Biochemist: The target is an N-acetyltransferase domain-containing protein from Cuniculiplasma.

Target sequence: MQREELQEHVVRRIEPYEIKRAMEISQKSLSERYSRDLMMEIYQGWPDGFIVYSVRDRIFGFLAGKKVTQSEARILMLATEEKYRSLGIGGEIIENFIQTCQIYGFITVRLEVRTDNRRGIEFYQRHGFMVTSILRNYYSDGSDAYVMWKQLV

Starting minibinder: EADMAELFDKYSGTIAKLSPENKKAYDAAKAEYRKKWPGVKSDEEEEALIAEFKRNLLKVLKKAEKEQQ

A model of the two together, with the target as the first chain:
Amino acid sequence: MQREELQEHVVRRIEPYEIKRAMEISQKSLSERYSRDLMMEIYQGWPDGFIVYSVRDRIFGFLAGKKVTQSEARILMLATEEKYRSLGIGGEIIENFIQTCQIYGFITVRLEVRTDNRRGIEFYQRHGFMVTSILRNYYSDGSDAYVMWKQLV
Amino acid sequence: EADMAELFDKYSGTIAKLSPENKKAYDAAKAEYRKKWPGVKSDEEEEALIAEFKRNLLKVLKKAEKEQQ
């Protein structure tokens, strides 16, 4: 996929038939494994919060979000296809999600990220998230997580 | 399990050049899937719906590919 073809992209909510591909992207990109059934459950809980970056119905990245309370949303997963990282795909996805959260009236957005994922932490910081706390032994391999928050209002 | 990603990948060039008539048929196949999906109650029904959807898309894309040659 050439950069010029990415100008034809659409950032939109996922279709149910795309969930298998999102699972495949996540398995290559994230340290935690997420089953297709879990992703379908996330989708059914809030379809508008499950967002993809698509060109000609092929997806190259996604964000899976969840409503925690009426005022707080959570990013559960954000992944892009490895060969297309650093092309702004993740940034377009997260900014679309933030706009969706604002439309839904959310006040804050929360996420967890591995403390050793410097690239991910810097990415979220560029999008207005701040580290607020640490969760010890949060991941299945015993690794710690930072909790990061973005104030929307 | 049906793999929709392989279909979209294989036909990416054809999809980019769909005529207005073929784009309408392509979009109609997607709309039919969306209409039926809420009625799916089992993994078997979902797999059957995806297989039907793939067949419907392939009919449109094979026709379009032939017309573009």

Structural biologist: Every structure here is a computed model, and every binding effect is predicted rather than measured.

Biochemist: Would the I15E+R34H variant hurt the binder's grip on the target?

Structural biologist: Yes, predicted binding is far weaker, with no reliable pose. In the starting design, our reference until something beats it, Ile15 rests against target Arg56 and Arg34 forms a salt bridge with target Glu15. Histidine is shorter and mostly neutral, so it probably loses that bridge, though either edit could be responsible.

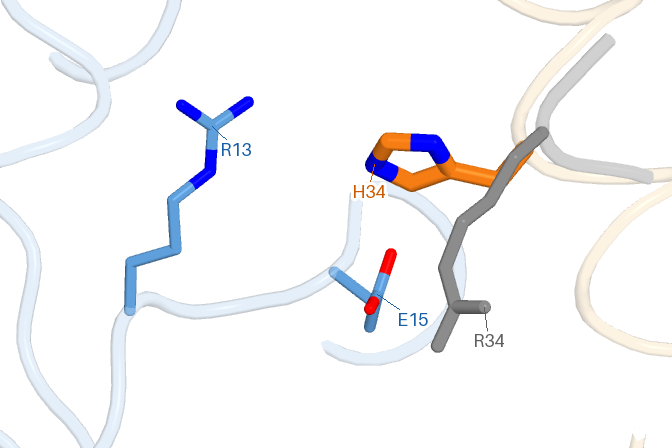
R34H near target Arg13 and Glu15, overlaid on the reference pose, with the old side chain gray, the new one orange and target residues blue. Dashes in these pictures mark polar contacts in a single prediction; the text goes by what most predictions agree on, which may be fewer bonds.

Biochemist: Weaker or stronger: the binder with A5G+K35E?

Structural biologist: Much weaker, the prediction says, and its placement is uncertain. Ala5, in the first helix, only grazes target Arg21, and Lys35, in the second, has no lasting partner. These contacts don't explain the drop.

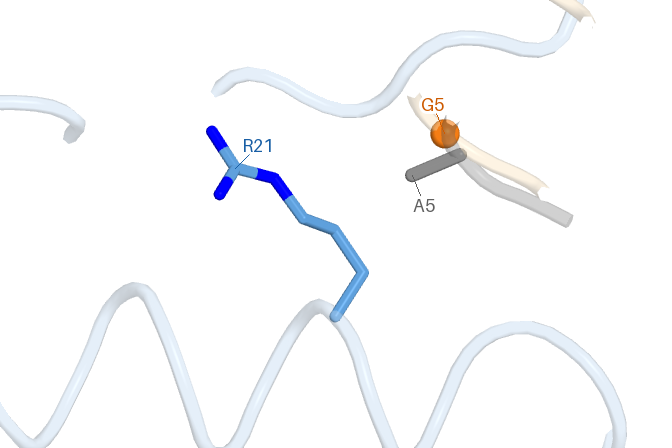
A5G near target Arg21, overlaid on the reference pose.

Biochemist: With I15E+Y33F, is binding tightened or loosened?

Structural biologist: Greatly loosened in the model, with no convincing pose. The binder's Tyr33 lies against target Pro16 and Tyr17 and hydrogen-bonds to the latter's backbone. Phenylalanine lacks the hydroxyl for that, but replacing the greasy Ile15 with a charge may also contribute.

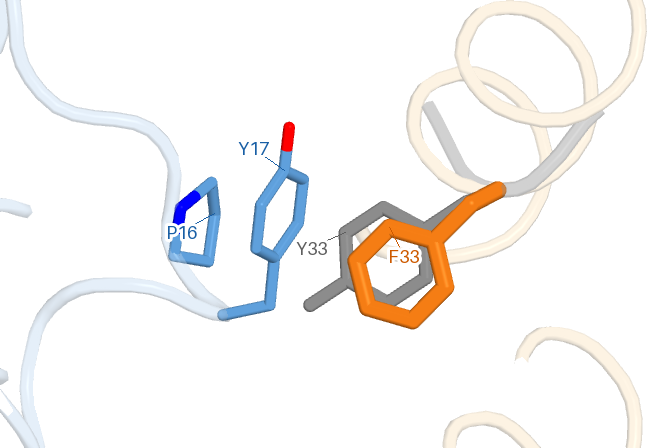
Y33F near target Pro16 and Tyr17, overlaid on the reference pose.

Biochemist: Would F8H+E46Q hurt the grip?

Structural biologist: Yes, it is predicted to weaken sharply, without a settled pose. The binder's Phe8 presses on target Tyr17 and Asp57, while Glu46, in the third helix, pairs with target Arg36. A smaller, more polar ring and a lost charge could each be costly.

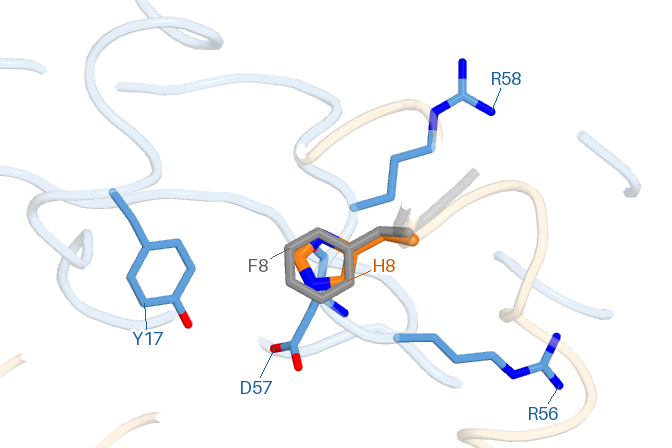
F8H with target Tyr17, Arg56, Asp57 and Arg58.

Biochemist: Weaker or stronger with S12L+F53L?

Structural biologist: Neither, as modelled. The binder's Ser12 hydrogen-bonds to target Arg56; leucine instead leans on that residue and target Met1. Leu53 meets target Tyr17 just as Phe53 does. Nonpolar contact seems an adequate substitute, but the reference stays.

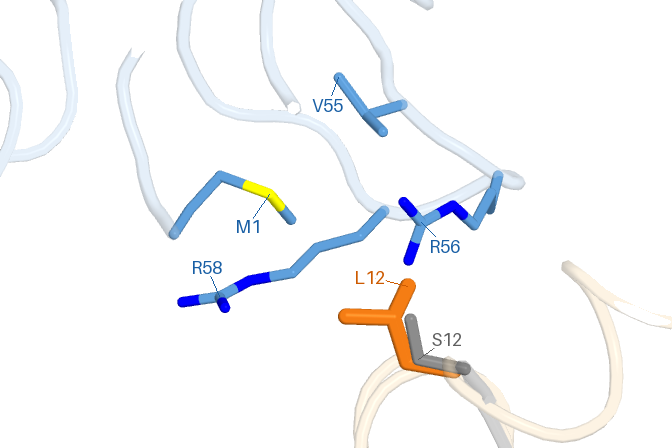
S12L with target Met1, Val55, Arg56 and Arg58.

Biochemist: Does A5G+W37Y tighten or loosen binding?

Structural biologist: It loosens it greatly, going by the prediction, and no dependable pose emerges. The binder's Trp37, in the second helix, covers target Pro16, Met40 and Tyr43. Tyrosine offers less surface, and glycine can destabilize a helix, but this step can't separate those possibilities.

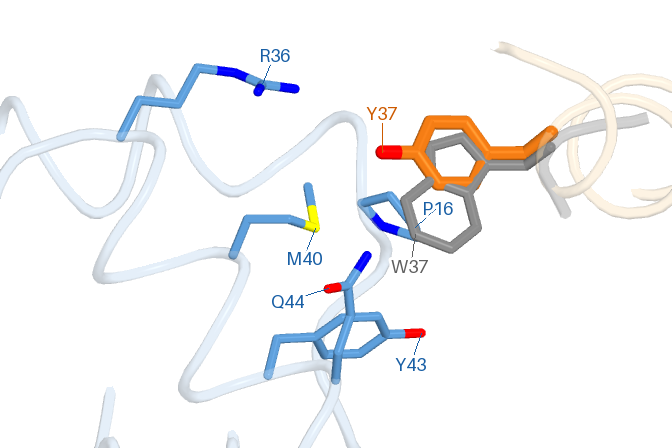
W37Y with target Pro16, Arg36, Met40, Tyr43 and Gln44.

Biochemist: Would E1G+F8W hurt?

Structural biologist: Yes, a large loss is predicted, and the pose is unresolved. Glu1, at the binder's tip, just brushes target Lys20 and Arg36. Tryptophan may be too bulky where Phe8 fits against target Tyr17 and Asp57, though the edit isn't tested alone.

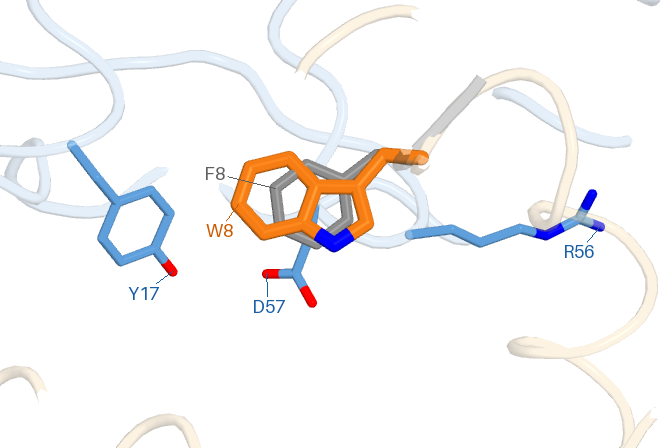
F8W near target Tyr17, Arg56 and Asp57, overlaid on the reference pose.

Biochemist: Weaker or stronger with W37Y+D43K?

Structural biologist: Stronger, in the prediction, so this becomes the reference. The binder's Asp43, in the third helix, has no steady partner, whereas Lys43 forms a salt bridge with target Asp37. Binder Tyr37 retains only target Pro16, and binder Asp9 stops packing against target Arg58. The new charge pair plausibly outweighs those losses, and tyrosine at 37 is evidently acceptable in this company.

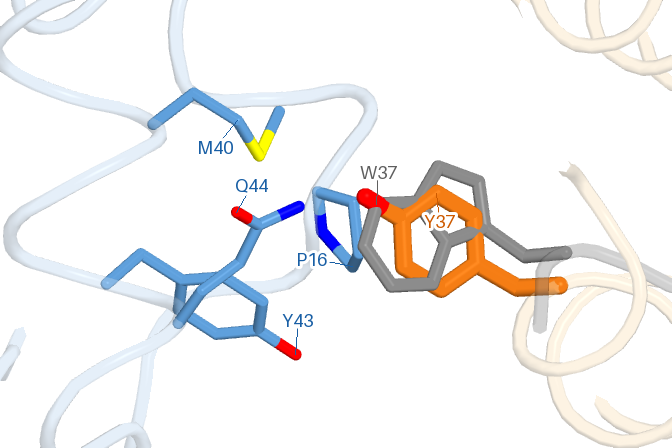
W37Y with target Pro16, Met40, Tyr43 and Gln44.

Biochemist: With A5G+E6D, is binding tightened or loosened?

Structural biologist: Tightened, by the look of the model, and both edits are carried forward. Ala5 now rests on target Arg21, which Gly5 scarcely reaches. But Asp6 forms a salt bridge to that arginine where Glu6 has no regular contact, and binder Asp9 joins in. Binder Ser12 loses its hydrogen bonds to target Arg56. Glycine may make room for the acids to gather, which would explain why it brings no benefit in the earlier pairings, without Asp6.

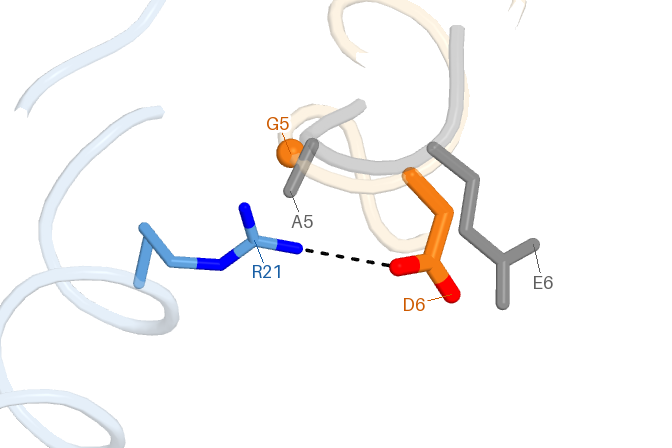
A5G+E6D with target Arg21.

Biochemist: Would D9R+Y33F hurt the grip?

Structural biologist: Yes, the expected loss is large. The binder's Asp9 bridges to target Arg21 and Arg58; Arg9 merely lies against Arg58, and binder Asp6 loses its bridge too. Phe33 preserves the packing on target Pro16 and Tyr17, so I suspect the positive charge placed among arginines.

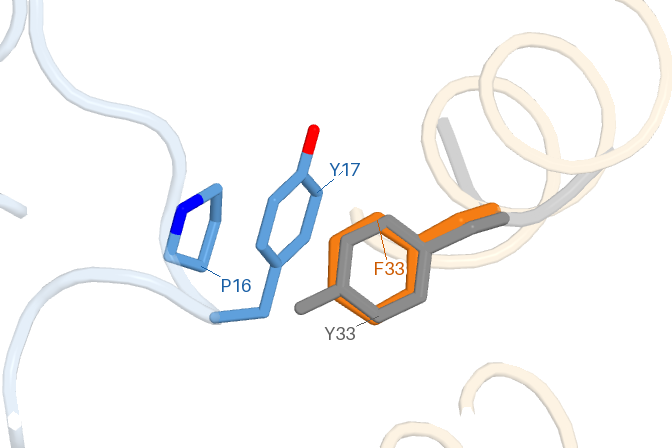
Y33F with target Pro16 and Tyr17.

Biochemist: Weaker or stronger with G5Y+F8H?

Structural biologist: Far weaker, as computed, despite some new contacts. Tyr5 fills the space beside target Arg21 and Arg58. His8 hydrogen-bonds to the backbone of target Asp57 but gives up Phe8's contact with target Tyr17. Binder Asp9 gains packing on Arg58 and Ser12 regains a hydrogen bond to Arg56, yet Asp6 and Asp9 both lose their bridges to Arg21. The gains apparently can't replace those bridges and the ring contact.

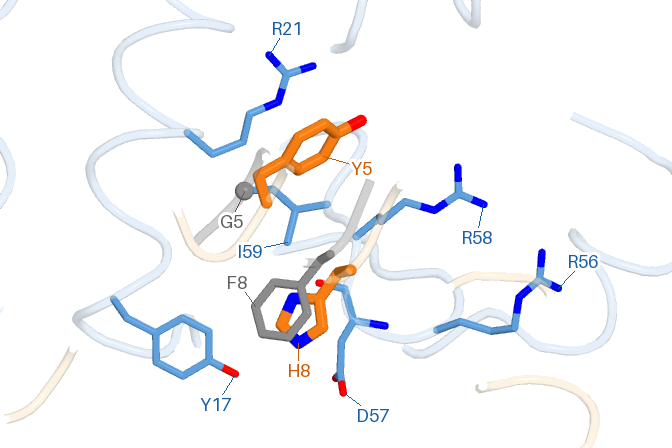
G5Y+F8H with target Tyr17, Arg21, Arg56, Asp57 and Arg58.

Biochemist: Does S42T+K54Y tighten or loosen binding?

Structural biologist: The prediction is tighter, making this the new reference. Binder position 42 is in a loop and 54 in the third helix. Neither touches the target consistently, before or after, so the contacts leave the gain unexplained.

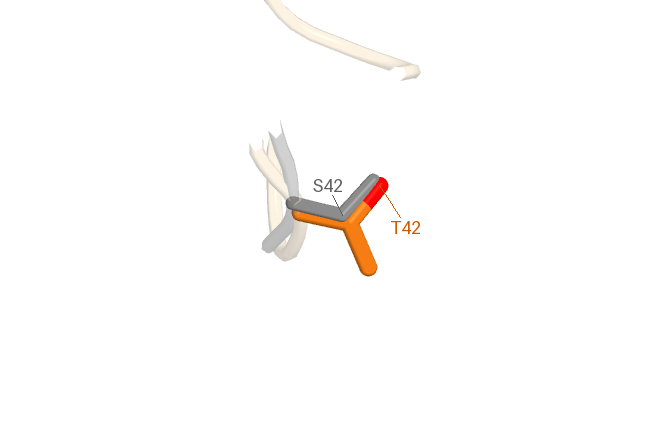
S42T, with no target residue close enough to draw.

Biochemist: Would Y33K+F53H hurt?

Structural biologist: Yes, modelled binding falls steeply, with no trustworthy pose. The binder's Tyr33 and Phe53 both sit against target Tyr17, and Tyr33 also covers Pro16. A charged chain and a polar ring probably suit that hydrophobic patch poorly.

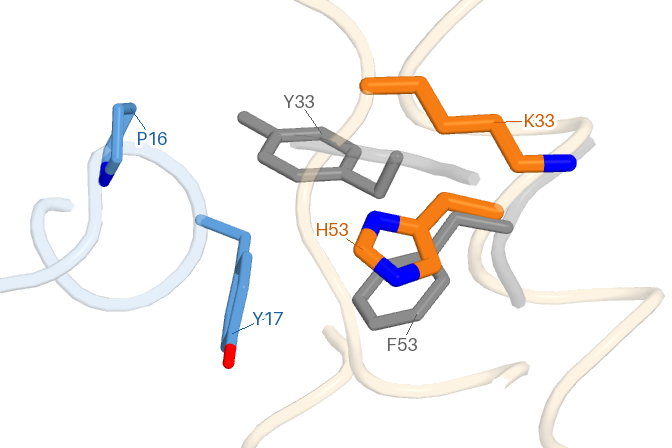
Y33K+F53H near target Pro16 and Tyr17, overlaid on the reference pose.

Biochemist: Weaker or stronger with Y26D+E46D?

Structural biologist: Much weaker in the prediction, and the binder finds no clear position. Its Tyr26, in the second helix, both packs against and hydrogen-bonds to target Asp57. Aspartate would bring a like charge there, while the shorter Asp46 might fall short of Glu46's partner, target Arg36.

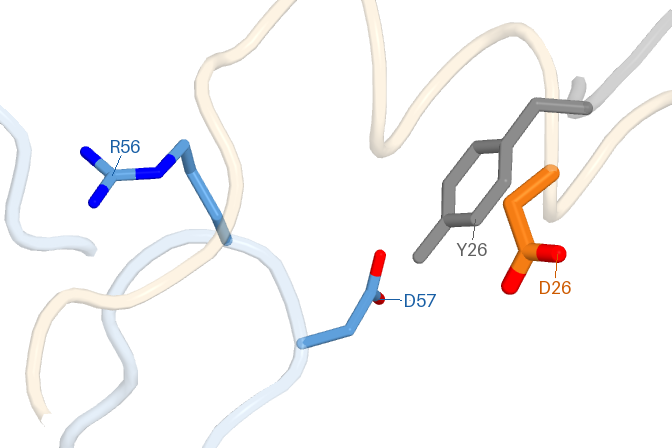
Y26D near target Arg56 and Asp57, overlaid on the reference pose.

Biochemist: With Y26H+R34K, tightened or loosened?

Structural biologist: Sharply loosened, the model suggests, with the pose in doubt. Histidine can donate a hydrogen bond but may not reach target Asp57 as Tyr26 does. Lysine keeps Arg34's charge but lacks its forked tip for gripping target Glu15. Reach and shape may matter at either site.

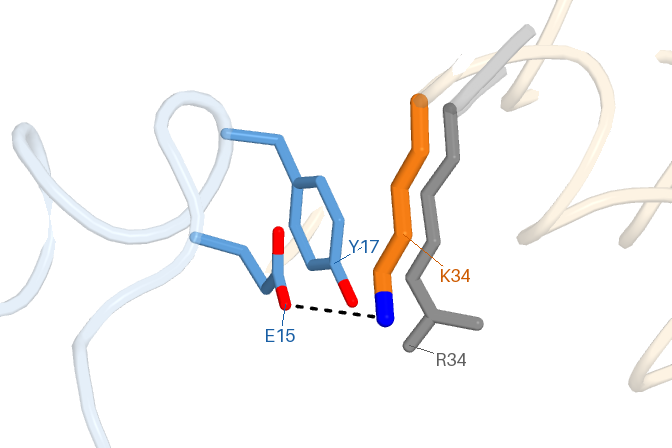
R34K with target Glu15 and Tyr17.

Biochemist: Would Y26L+F53Y hurt?

Structural biologist: Yes, again a large predicted loss and no firm pose. Leucine cannot make Tyr26's hydrogen bond to target Asp57, and Tyr53 adds a hydroxyl where Phe53 meets target Tyr17. Every Y26 replacement so far fares badly, though always alongside another edit.

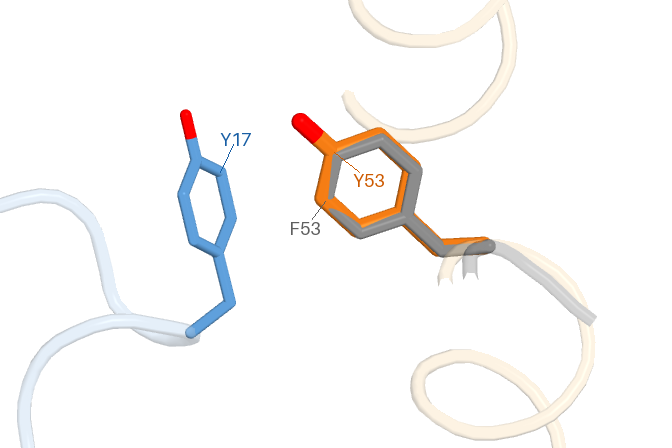
F53Y near target Tyr17, overlaid on the reference pose.

Biochemist: Weaker or stronger with D6Q+E46G?

Structural biologist: Weaker, as predicted, though less drastically. Gln6 only skims target Arg21, Gly46 gives up the bridge to target Arg36, and binder Asp3 also loses its bridge to Arg21. These charge pairs seem to add strength, although the binder still docks without them.

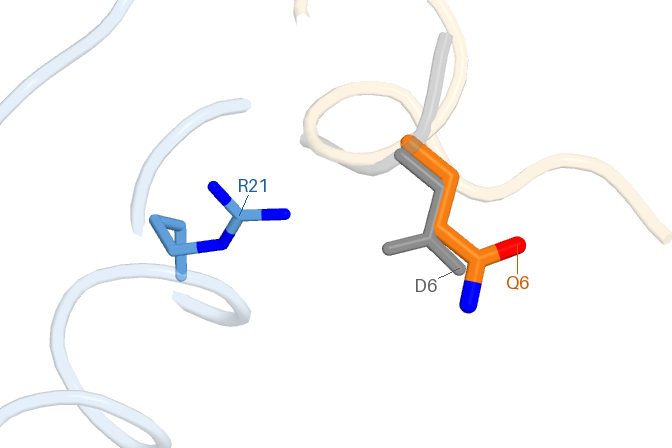
D6Q with target Arg21.

Biochemist: Does D3H+Y33F tighten or loosen binding?

Structural biologist: It loosens it greatly in the model, leaving no credible pose. Asp3, in the binder's opening loop, bridges to target Lys20 and Arg21, despite the like charge of target Glu24 nearby. Histidine would probably forfeit those bridges. Y33F also keeps turning up in poor variants, so I can't clear it.

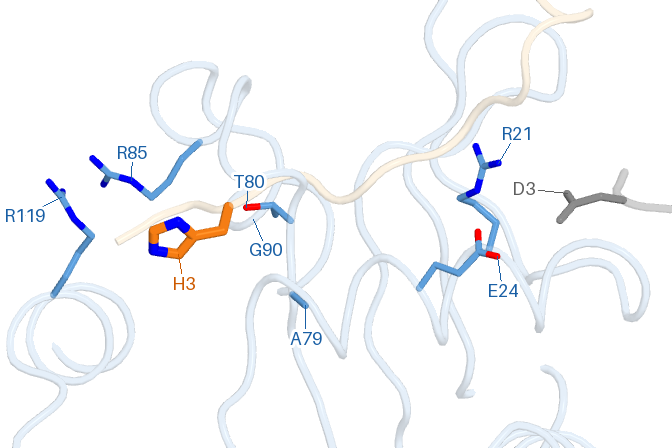
D3H, overlaid on the reference pose, with target residues including Arg21, Glu24 and Arg85.

Biochemist: Would D9R+F53Y hurt the grip?

Structural biologist: Yes, predicted binding is far weaker, and the binder lands differently. Arg9 leaves Asp9's partners, target Arg21 and Arg58, and pairs with target Glu72, uncomfortably near Arg110. Tyr53 leaves target Tyr17 to lie on Met130 and hydrogen-bond to Gln151. I read this as a poor fit to the original site, with little evidence for a useful new one.

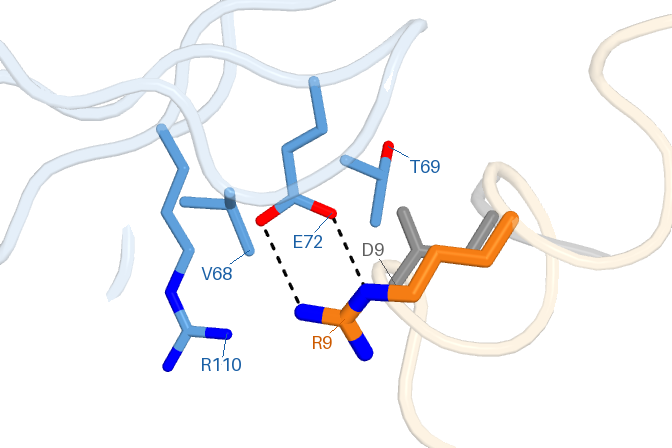
D9R with target Val68, Thr69, Glu72 and Arg110, with the reference binder overlaid on the new pose.

Biochemist: Which design comes out best overall?

Structural biologist: The one carrying A5G+E6D+W37Y+S42T+D43K+K54Y. It is predicted to bind far better than the start, and its modelled interface is a confident one.

Final sequence: EADMGDLFDKYSGTIAKLSPENKKAYDAAKAEYRKKYPGVKTKEEEEALIAEFYRNLLKVLKKAEKEQQ

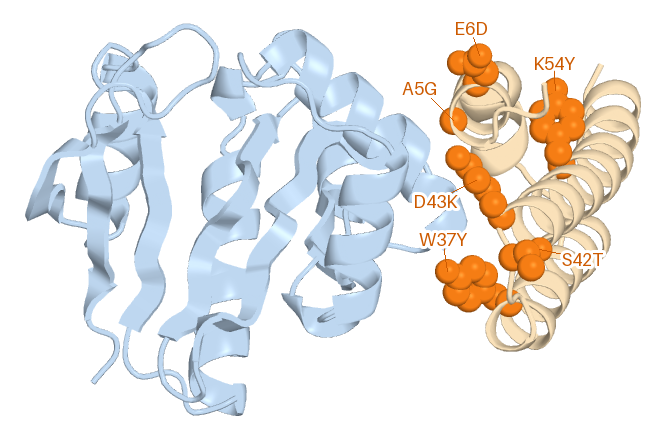
The whole final complex, with the target pale blue, the binder pale orange and side chains that differ from the start as orange spheres.

Biochemist: What does this target want from a binder?

Structural biologist: The predictions favor a hydrophobic center surrounded by matched charges. Binder Phe8, Tyr33, Ile50 and Phe53 gather around target Tyr17, with Tyr33 and Tyr37 on Pro16. Leucine seems tolerable at 53. At the target's loop, binder Ile15 and Ala16 lie against Arg56, while Tyr26 and Lys30 hold Asp57 through a hydrogen bond and a salt bridge.

They also favor acids at binder positions 3, 6 and 9, facing target Lys20, Arg21 and Arg58, with a small residue at 5 that may leave them room. Binder Arg34, Lys43 and Glu46 complement target Glu15, Asp37 and Arg36, respectively.

The predictions argue against positive charge at binder position 9, neutralizing those acids, replacing Tyr26, resizing Phe8 or making the residues around target Tyr17 more polar. Since the edits all come in pairs, each single-position preference remains an inference.